Designing a minibinder for a GapR-like DNA-binding domain

The target is a GapR-like DNA-binding domain-containing protein from Phyllobacterium.

Target sequence: MSSNSKLQRLVDKIERLDETIKEHNAEKSEVYKDAKSDGYDVKALRKVIAIRRKGHEKHEEEEATVATYLAELG

Starting binder sequence: MSEENREFLLFVLQELIYDYGKLMGLSSEVIEELKAAAKSLAETVDIPDDDDDLYKYVDEEVQDEFMEIIKEVIIANA

Computed backbone of the complex, before any changes:
Amino acid sequence: MSSNSKLQRLVDKIERLDETIKEHNAEKSEVYKDAKSDGYDVKALRKVIAIRRKGHEKHEEEEATVATYLAELG
Amino acid sequence: MSEENREFLLFVLQELIYDYGKLMGLSSEVIEELKAAAKSLAETVDIPDDDDDLYKYVDEEVQDEFMEIIKEVIIANA
């Protein structure tokens, strides 16, 4: 059975991303452990970071929509 | 207490969905399926009450389990 299909390429991409994400998450975990030793509440800190990221992405989507409409109005 | 820790776990799982969604360009339909799976997982697992055990569990054990779920969902929707 051929293994050069779209499915094989998808699986390869997922597995490469799994490795990258695990490496980054391990690094983030060490950062959170250091923050805890400095007296930070890790649960609160992790939530703050995620909220800020989601707000930035929403803002970027709005800017892209504005740019599209401006280009259409020319 | 236990509900707070479940909310935290769900938040971490959603971070993981976000990472895969951004890196792979997942459709909103796949993202919503993953969010439902994250909610189901967060409601069913045995969550440690102790903060040190919780952080280890969240960062090491449950994320590996959810990464397998993410892979299964992505492949099923390919």

Every structure and binding outcome here is a computed prediction, and nothing was measured.

Design 1. Q: Do the binder mutations F8L and K22Q help or harm predicted binding? A: They harm it. In the binder's first helix, F8 lies against target K43 and R46, while binder K22 has no lasting contact. The variant cannot be placed reliably on the target. Leucine may cover the long stems of those basic side chains less well than a flat ring, though K22Q could contribute. The starting binder remains the working design.

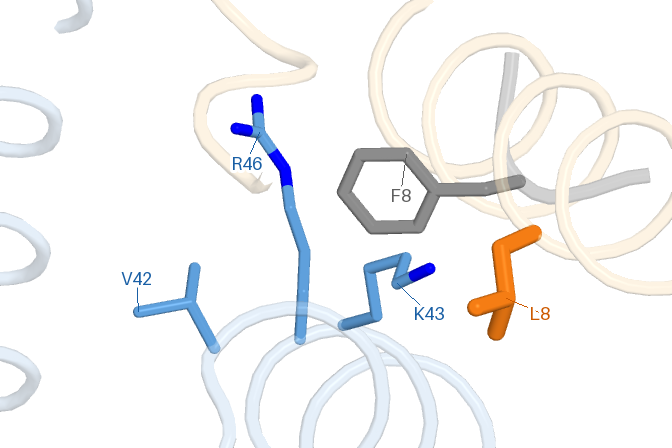
F8L, overlaid on the earlier pose near target V42, K43 and R46, with the old side chain gray, the new one orange and target residues blue. Dashes in these pictures mark polar contacts in a single prediction; the text follows the consensus of the predictions, so the two can differ.

Design 2. Q: Is the predicted effect of Y18W and Y55N on affinity positive, negative or null? A: About null. In the first helix, W18 keeps tyrosine's contact with target R53 and hydrogen-bonds to target E57. In the third, Y55 touches target K36, V42 and K43, but the smaller N55 reaches only V42. Either both mutations are tolerated or their effects cancel. Neither is kept.

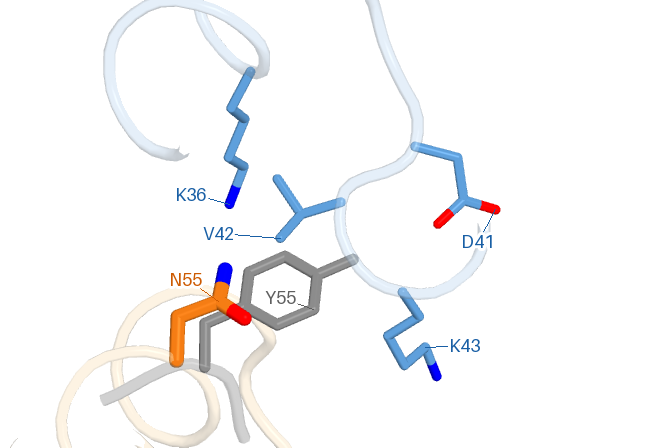
Y55N beside target K36, D41, V42 and K43.

Design 3. Q: How does the E60D and Q63L variant stack up against the working design on predicted binding? A: Behind it. Both sites are in the third helix, where E60 has no regular partner and Q63 hydrogen-bonds to target N25. Leucine cannot make that bond, a plausible cause, although the variant's placement is too uncertain to show new contacts. The pair is dropped.

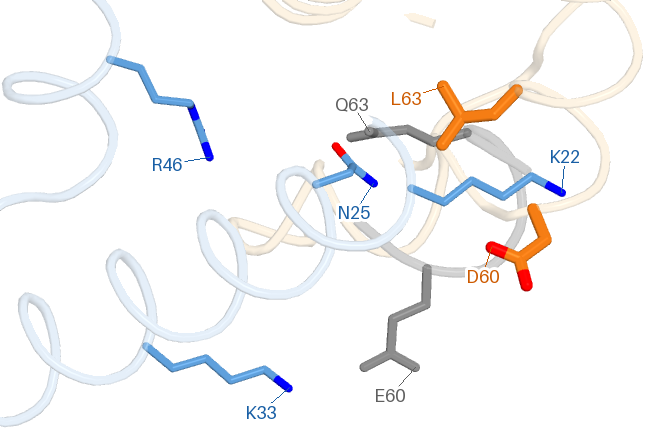
Q63L and E60D with target K22, N25, K33 and R46.

Design 4. Q: Are D19Q and E29K a predicted improvement over the working design? A: Yes, an improvement. D19, in the first helix, only grazes target I21 and R53. The longer, neutral Q19 rests against I21 and hydrogen-bonds to target N25. Position 29, in the second helix, stays clear of the target. Binder F11 gains contact with target R46, while binder V12 and E15 lose theirs. Q19 offers the more direct explanation, but the mutations are not separated. Both enter the working design.

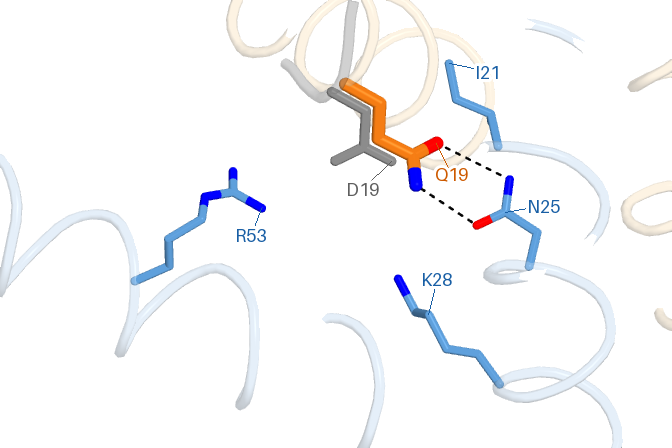
D19Q among target I21, N25, K28 and R53.

Design 5. Q: Suppose someone swapped in F8W and Q63F. Would predicted binding get an upgrade? A: No, a large downgrade. No dependable arrangement of the complex emerges. Tryptophan may be too bulky where F8 meets target K43 and R46, and phenylalanine cannot replace Q63's hydrogen bond to target N25. Either could be responsible, and neither is kept.

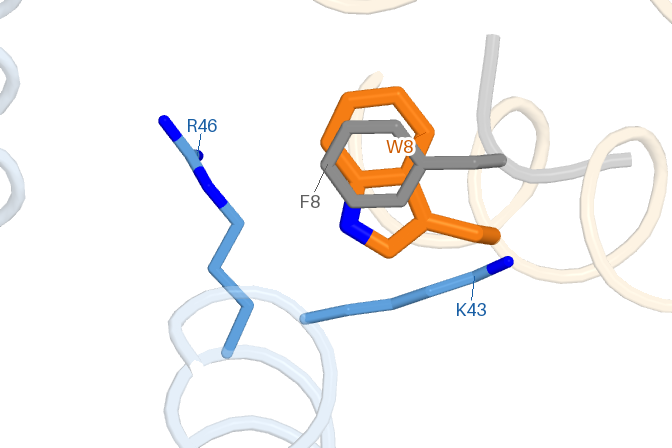
F8W next to target K43 and R46.

Design 6. Q: What are F8Y and Y18S likely to do to predicted binding? A: Diminish it sharply. Y8 touches and hydrogen-bonds to target R46 but gives up F8's contact with target K43. The short S18 loses tyrosine's hold on target R53 and E57. Binder Y55 gains a hydrogen bond to the K43 backbone, while binder E4 loses its salt bridge to K43. The new bonds apparently cannot make up for the losses, and the pair is discarded.

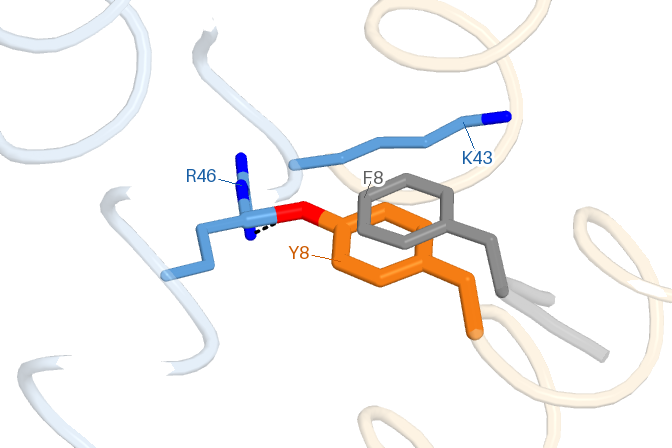
F8Y next to target K43 and R46.

Design 7. Q: Do F8H and K71R help or harm predicted binding? A: They harm it. H8 still lies against target K43 and R46. In the third helix, R71 keeps lysine's contact with target I14, but its salt bridge moves from target E15 to D18. With so much preserved, the contacts do not clearly explain the decline. The working design stands.

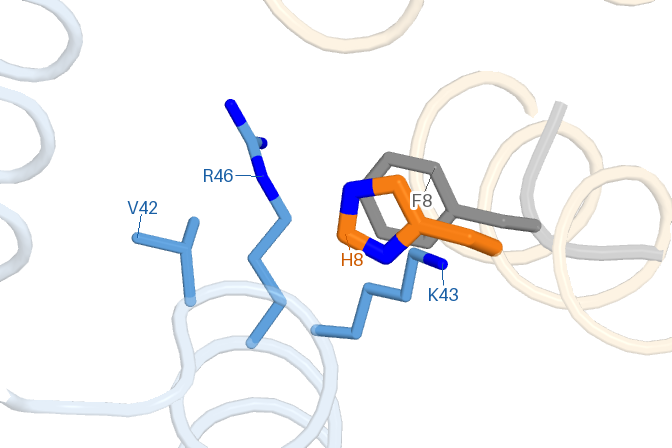
F8H beside target V42, K43 and R46.

Design 8. Q: Is the predicted effect of Y20K and D64W positive, negative or null? A: Strongly negative. Y20, in the first helix, hydrogen-bonds to target D18 and leans on I21. D64, in the third, forms a salt bridge with target K22. The variant has no trustworthy docked position. Losing a ring against a hydrophobic residue, or an acid opposite a lysine, could each account for that. Both mutations are left behind.

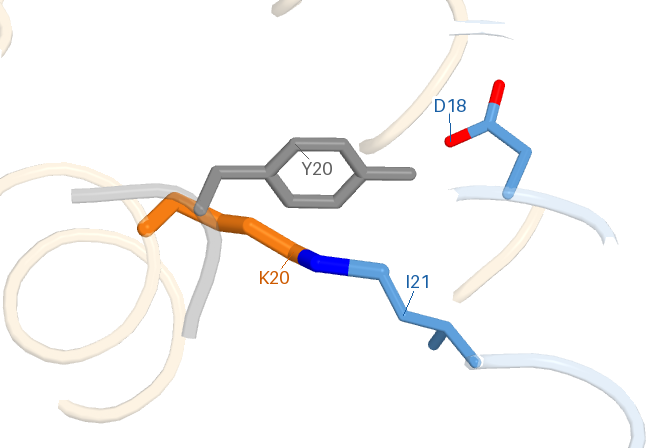
Y20K near target D18 and I21.

Design 9. Q: How does the Y18D and L54W variant stack up on predicted binding? A: Far behind the working design. Binder Y18 contacts target R53 and E57, and L54, in the third helix, touches target K43. The new complex is too uncertain to read. Aspartate lacks the ring's surface and may repel E57, while tryptophan may crowd K43. Neither is adopted.

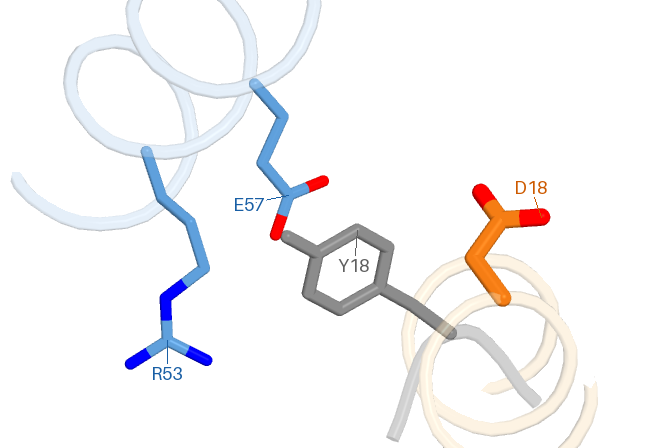
Y18D near target R53 and E57.

Design 10. Q: Are Q19F and I75A a predicted improvement? A: No, a long step backward. Phenylalanine cannot make Q19's hydrogen bond to target N25, and alanine shortens I75, which meets target V11 from the end of the third helix. The prediction yields no reliable fit, so these remain possible causes only. The working design is unchanged.

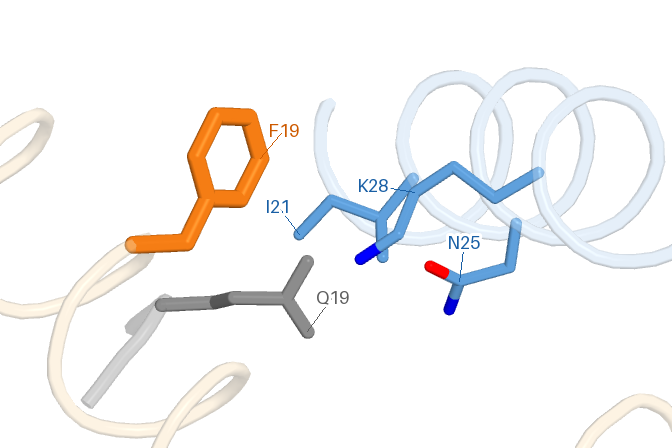
Q19F with target I21, N25 and K28.

Design 11. Q: Suppose someone swapped in F11I and Y55F. Would that be a predicted upgrade? A: Yes, an upgrade. In the first helix, I11 keeps contact with target R46 and K47 but lets go of A50. F55 stays against target V42 and K43 but leaves K36. Binder E7 gains a salt bridge to K47, E4 settles against K43, and V12 regains R46. Salt bridges from binder E15 to target R53 and binder D59 to R46 disappear. The trimmer side chains may let their neighbors seat better, though neither can be credited alone. Both join the working design.

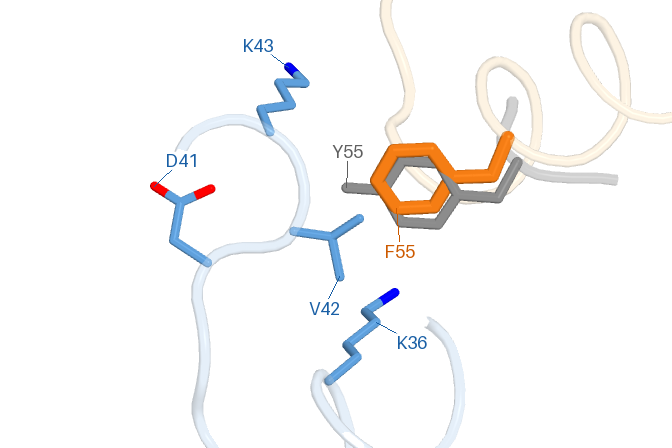
Y55F beside target K36, D41, V42 and K43.

Design 12. Q: What are M24L and M67Q likely to do to predicted binding? A: Little or nothing. At the end of the first helix, L24 keeps methionine's contact with target L17 and trades I14 for K13. In the third helix, M67 lies against target I21 and K22, whereas Q67 touches target D18 and hydrogen-bonds to its backbone. Binder Q63 gains contact with target K22 and N25. These exchanges seem to balance, and neither mutation is kept.

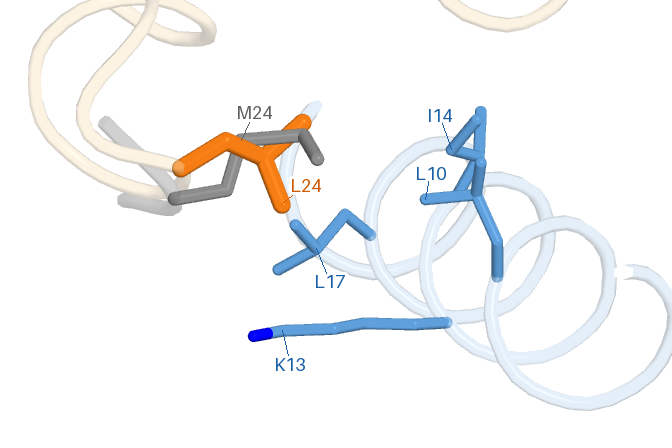
M24L among target L10, K13, I14 and L17.

Design 13. Q: Do M67Q and K71A help or harm predicted binding? A: Neither, really. Q67 again turns to target D18. A71 loses lysine's salt bridge to target E15 and only brushes I14. Binder I75 shifts from target V11 to I14, perhaps filling in, while binder M24 gains target K13 and Q63 lies closer against N25. The working design stays.

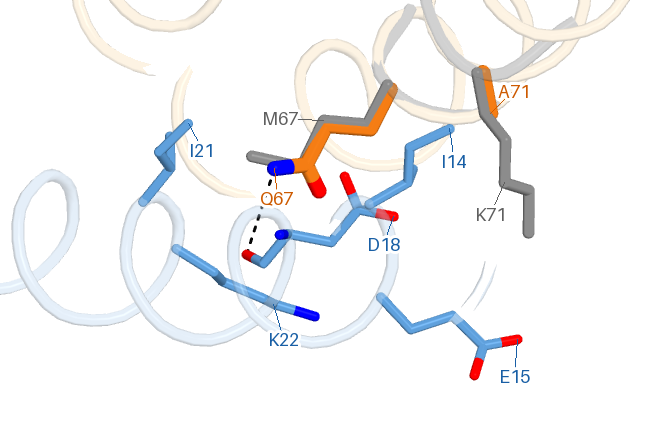
M67Q and K71A with target I14, E15, D18, I21 and K22.

Design 14. Q: Is the predicted effect of L23A and M67Q positive, negative or null? A: Roughly null. In the first helix, L23 touches target L17 and I21, while the smaller A23 retains only L17. Q67 repeats its backbone bond to target D18, and binder M24 picks up target K13. Two contacts with I21 thus go at little apparent cost, possibly because binder Q19 and Y20 still cover it. The pair is not retained.

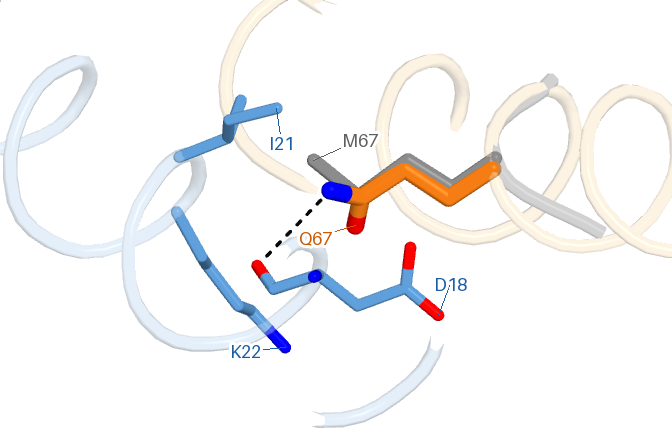
M67Q near target D18, I21 and K22.

Design 15. Q: How does the E3K and K71A variant stack up on predicted binding? A: Roughly level with the working design. Position 3, at the start of the first helix, has no persistent target contact with either charge. A71 again forfeits the salt bridge to target E15 and most contact with I14, and binder I75 again moves from V11 to I14. That bridge looks dispensable, but neither mutation is carried forward.

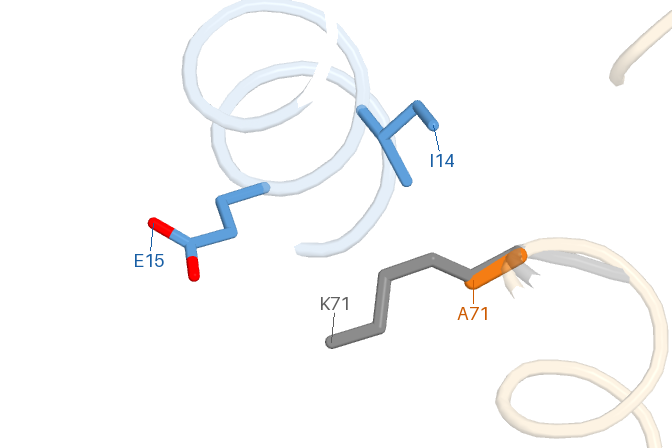
K71A beside target I14 and E15.

Design 16. Q: Are E4T and Y18K a predicted improvement? A: No, a major step backward. E4, early in the first helix, rests against target K43 and forms a salt bridge with it, while Y18 lies against target R53. The variant finds no convincing position. Threonine removes the complementary charge, and lysine replaces a ring with a positive charge beside an arginine. Either could hurt, and both are dropped.

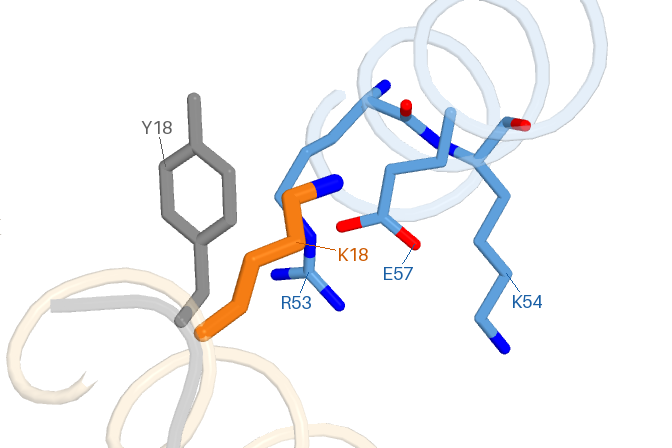
Y18K, overlaid on the earlier pose near target R53, K54 and E57.

Design 17. Q: Suppose someone swapped in Y18Q and D51G. Would that be a predicted upgrade? A: No, a steep downgrade. The modelled placement is again unreliable. Glutamine lacks the ring that Y18 presents to target R53. Glycine removes D51's salt bridge to target K43 and may loosen the third helix. Every nonaromatic replacement at 18 has fared badly, though always alongside another mutation. The working design holds.

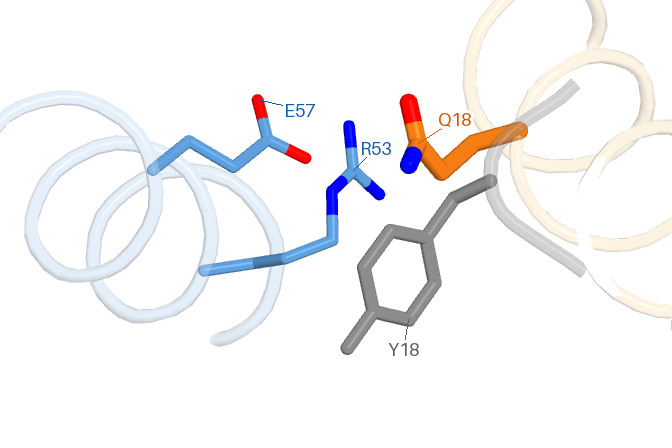
Y18Q, overlaid on the earlier pose near target R53 and E57.

Design 18. Q: What are F8H and D51N likely to do to predicted binding? A: Hardly anything. H8 preserves contact with target K43 and R46, and N51 replaces the salt bridge to K43 with a hydrogen bond. Histidine can therefore be tolerated at 8, suggesting that the decline in design 7 involves K71R or the different sequence background. Neither mutation is kept.

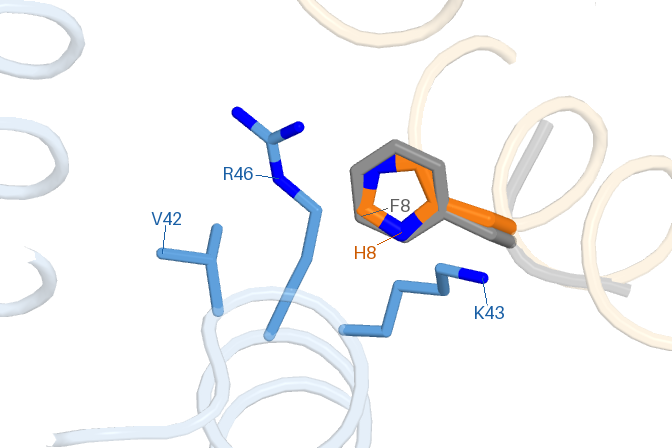
F8H beside target V42, K43 and R46.

The best binder overall is design 11, which carries F11I, D19Q, E29K and Y55F. It is predicted to bind far better than the starting binder, with a confidently modelled interface.

Final sequence: MSEENREFLLIVLQELIYQYGKLMGLSSKVIEELKAAAKSLAETVDIPDDDDDLFKYVDEEVQDEFMEIIKEVIIANA

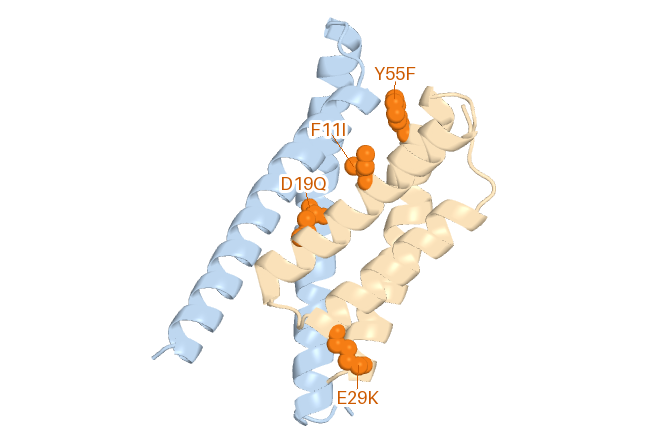
The final complex, with the target pale blue, the binder pale orange and side chains that differ from the start as orange spheres.

The predictions favor a binder whose first and third helices carry the interface, although paired mutations leave individual contributions uncertain. Around target V42, K43, R46 and K47, they favor nonpolar side chains at binder F8, I11, V12 and F55, bordered by the acids E4, E7, E15 and D51. A compact ring suits position 8, and neutral asparagine can serve at 51. Position 18 appears to need an aromatic ring, tyrosine or tryptophan, against target R53.

Along the target's stretch from L10 to N25, the predictions favor glutamines at binder 19 and 63 to hydrogen-bond with N25, Y20 against D18 and I21, and D64 opposite K22. Binder L23, M24, I74 and I75 supply hydrophobic cover. Positions 23, 24, 67 and 71 tolerate some change without predicted gain.

The predictions argue against nonaromatic residues at binder 18, hydrophobic replacements for either glutamine, and leucine, tyrosine or tryptophan at 8. Stripping the polar contacts from positions 4, 20, 51 or 64, enlarging L54 and shortening I75 also accompany large predicted losses.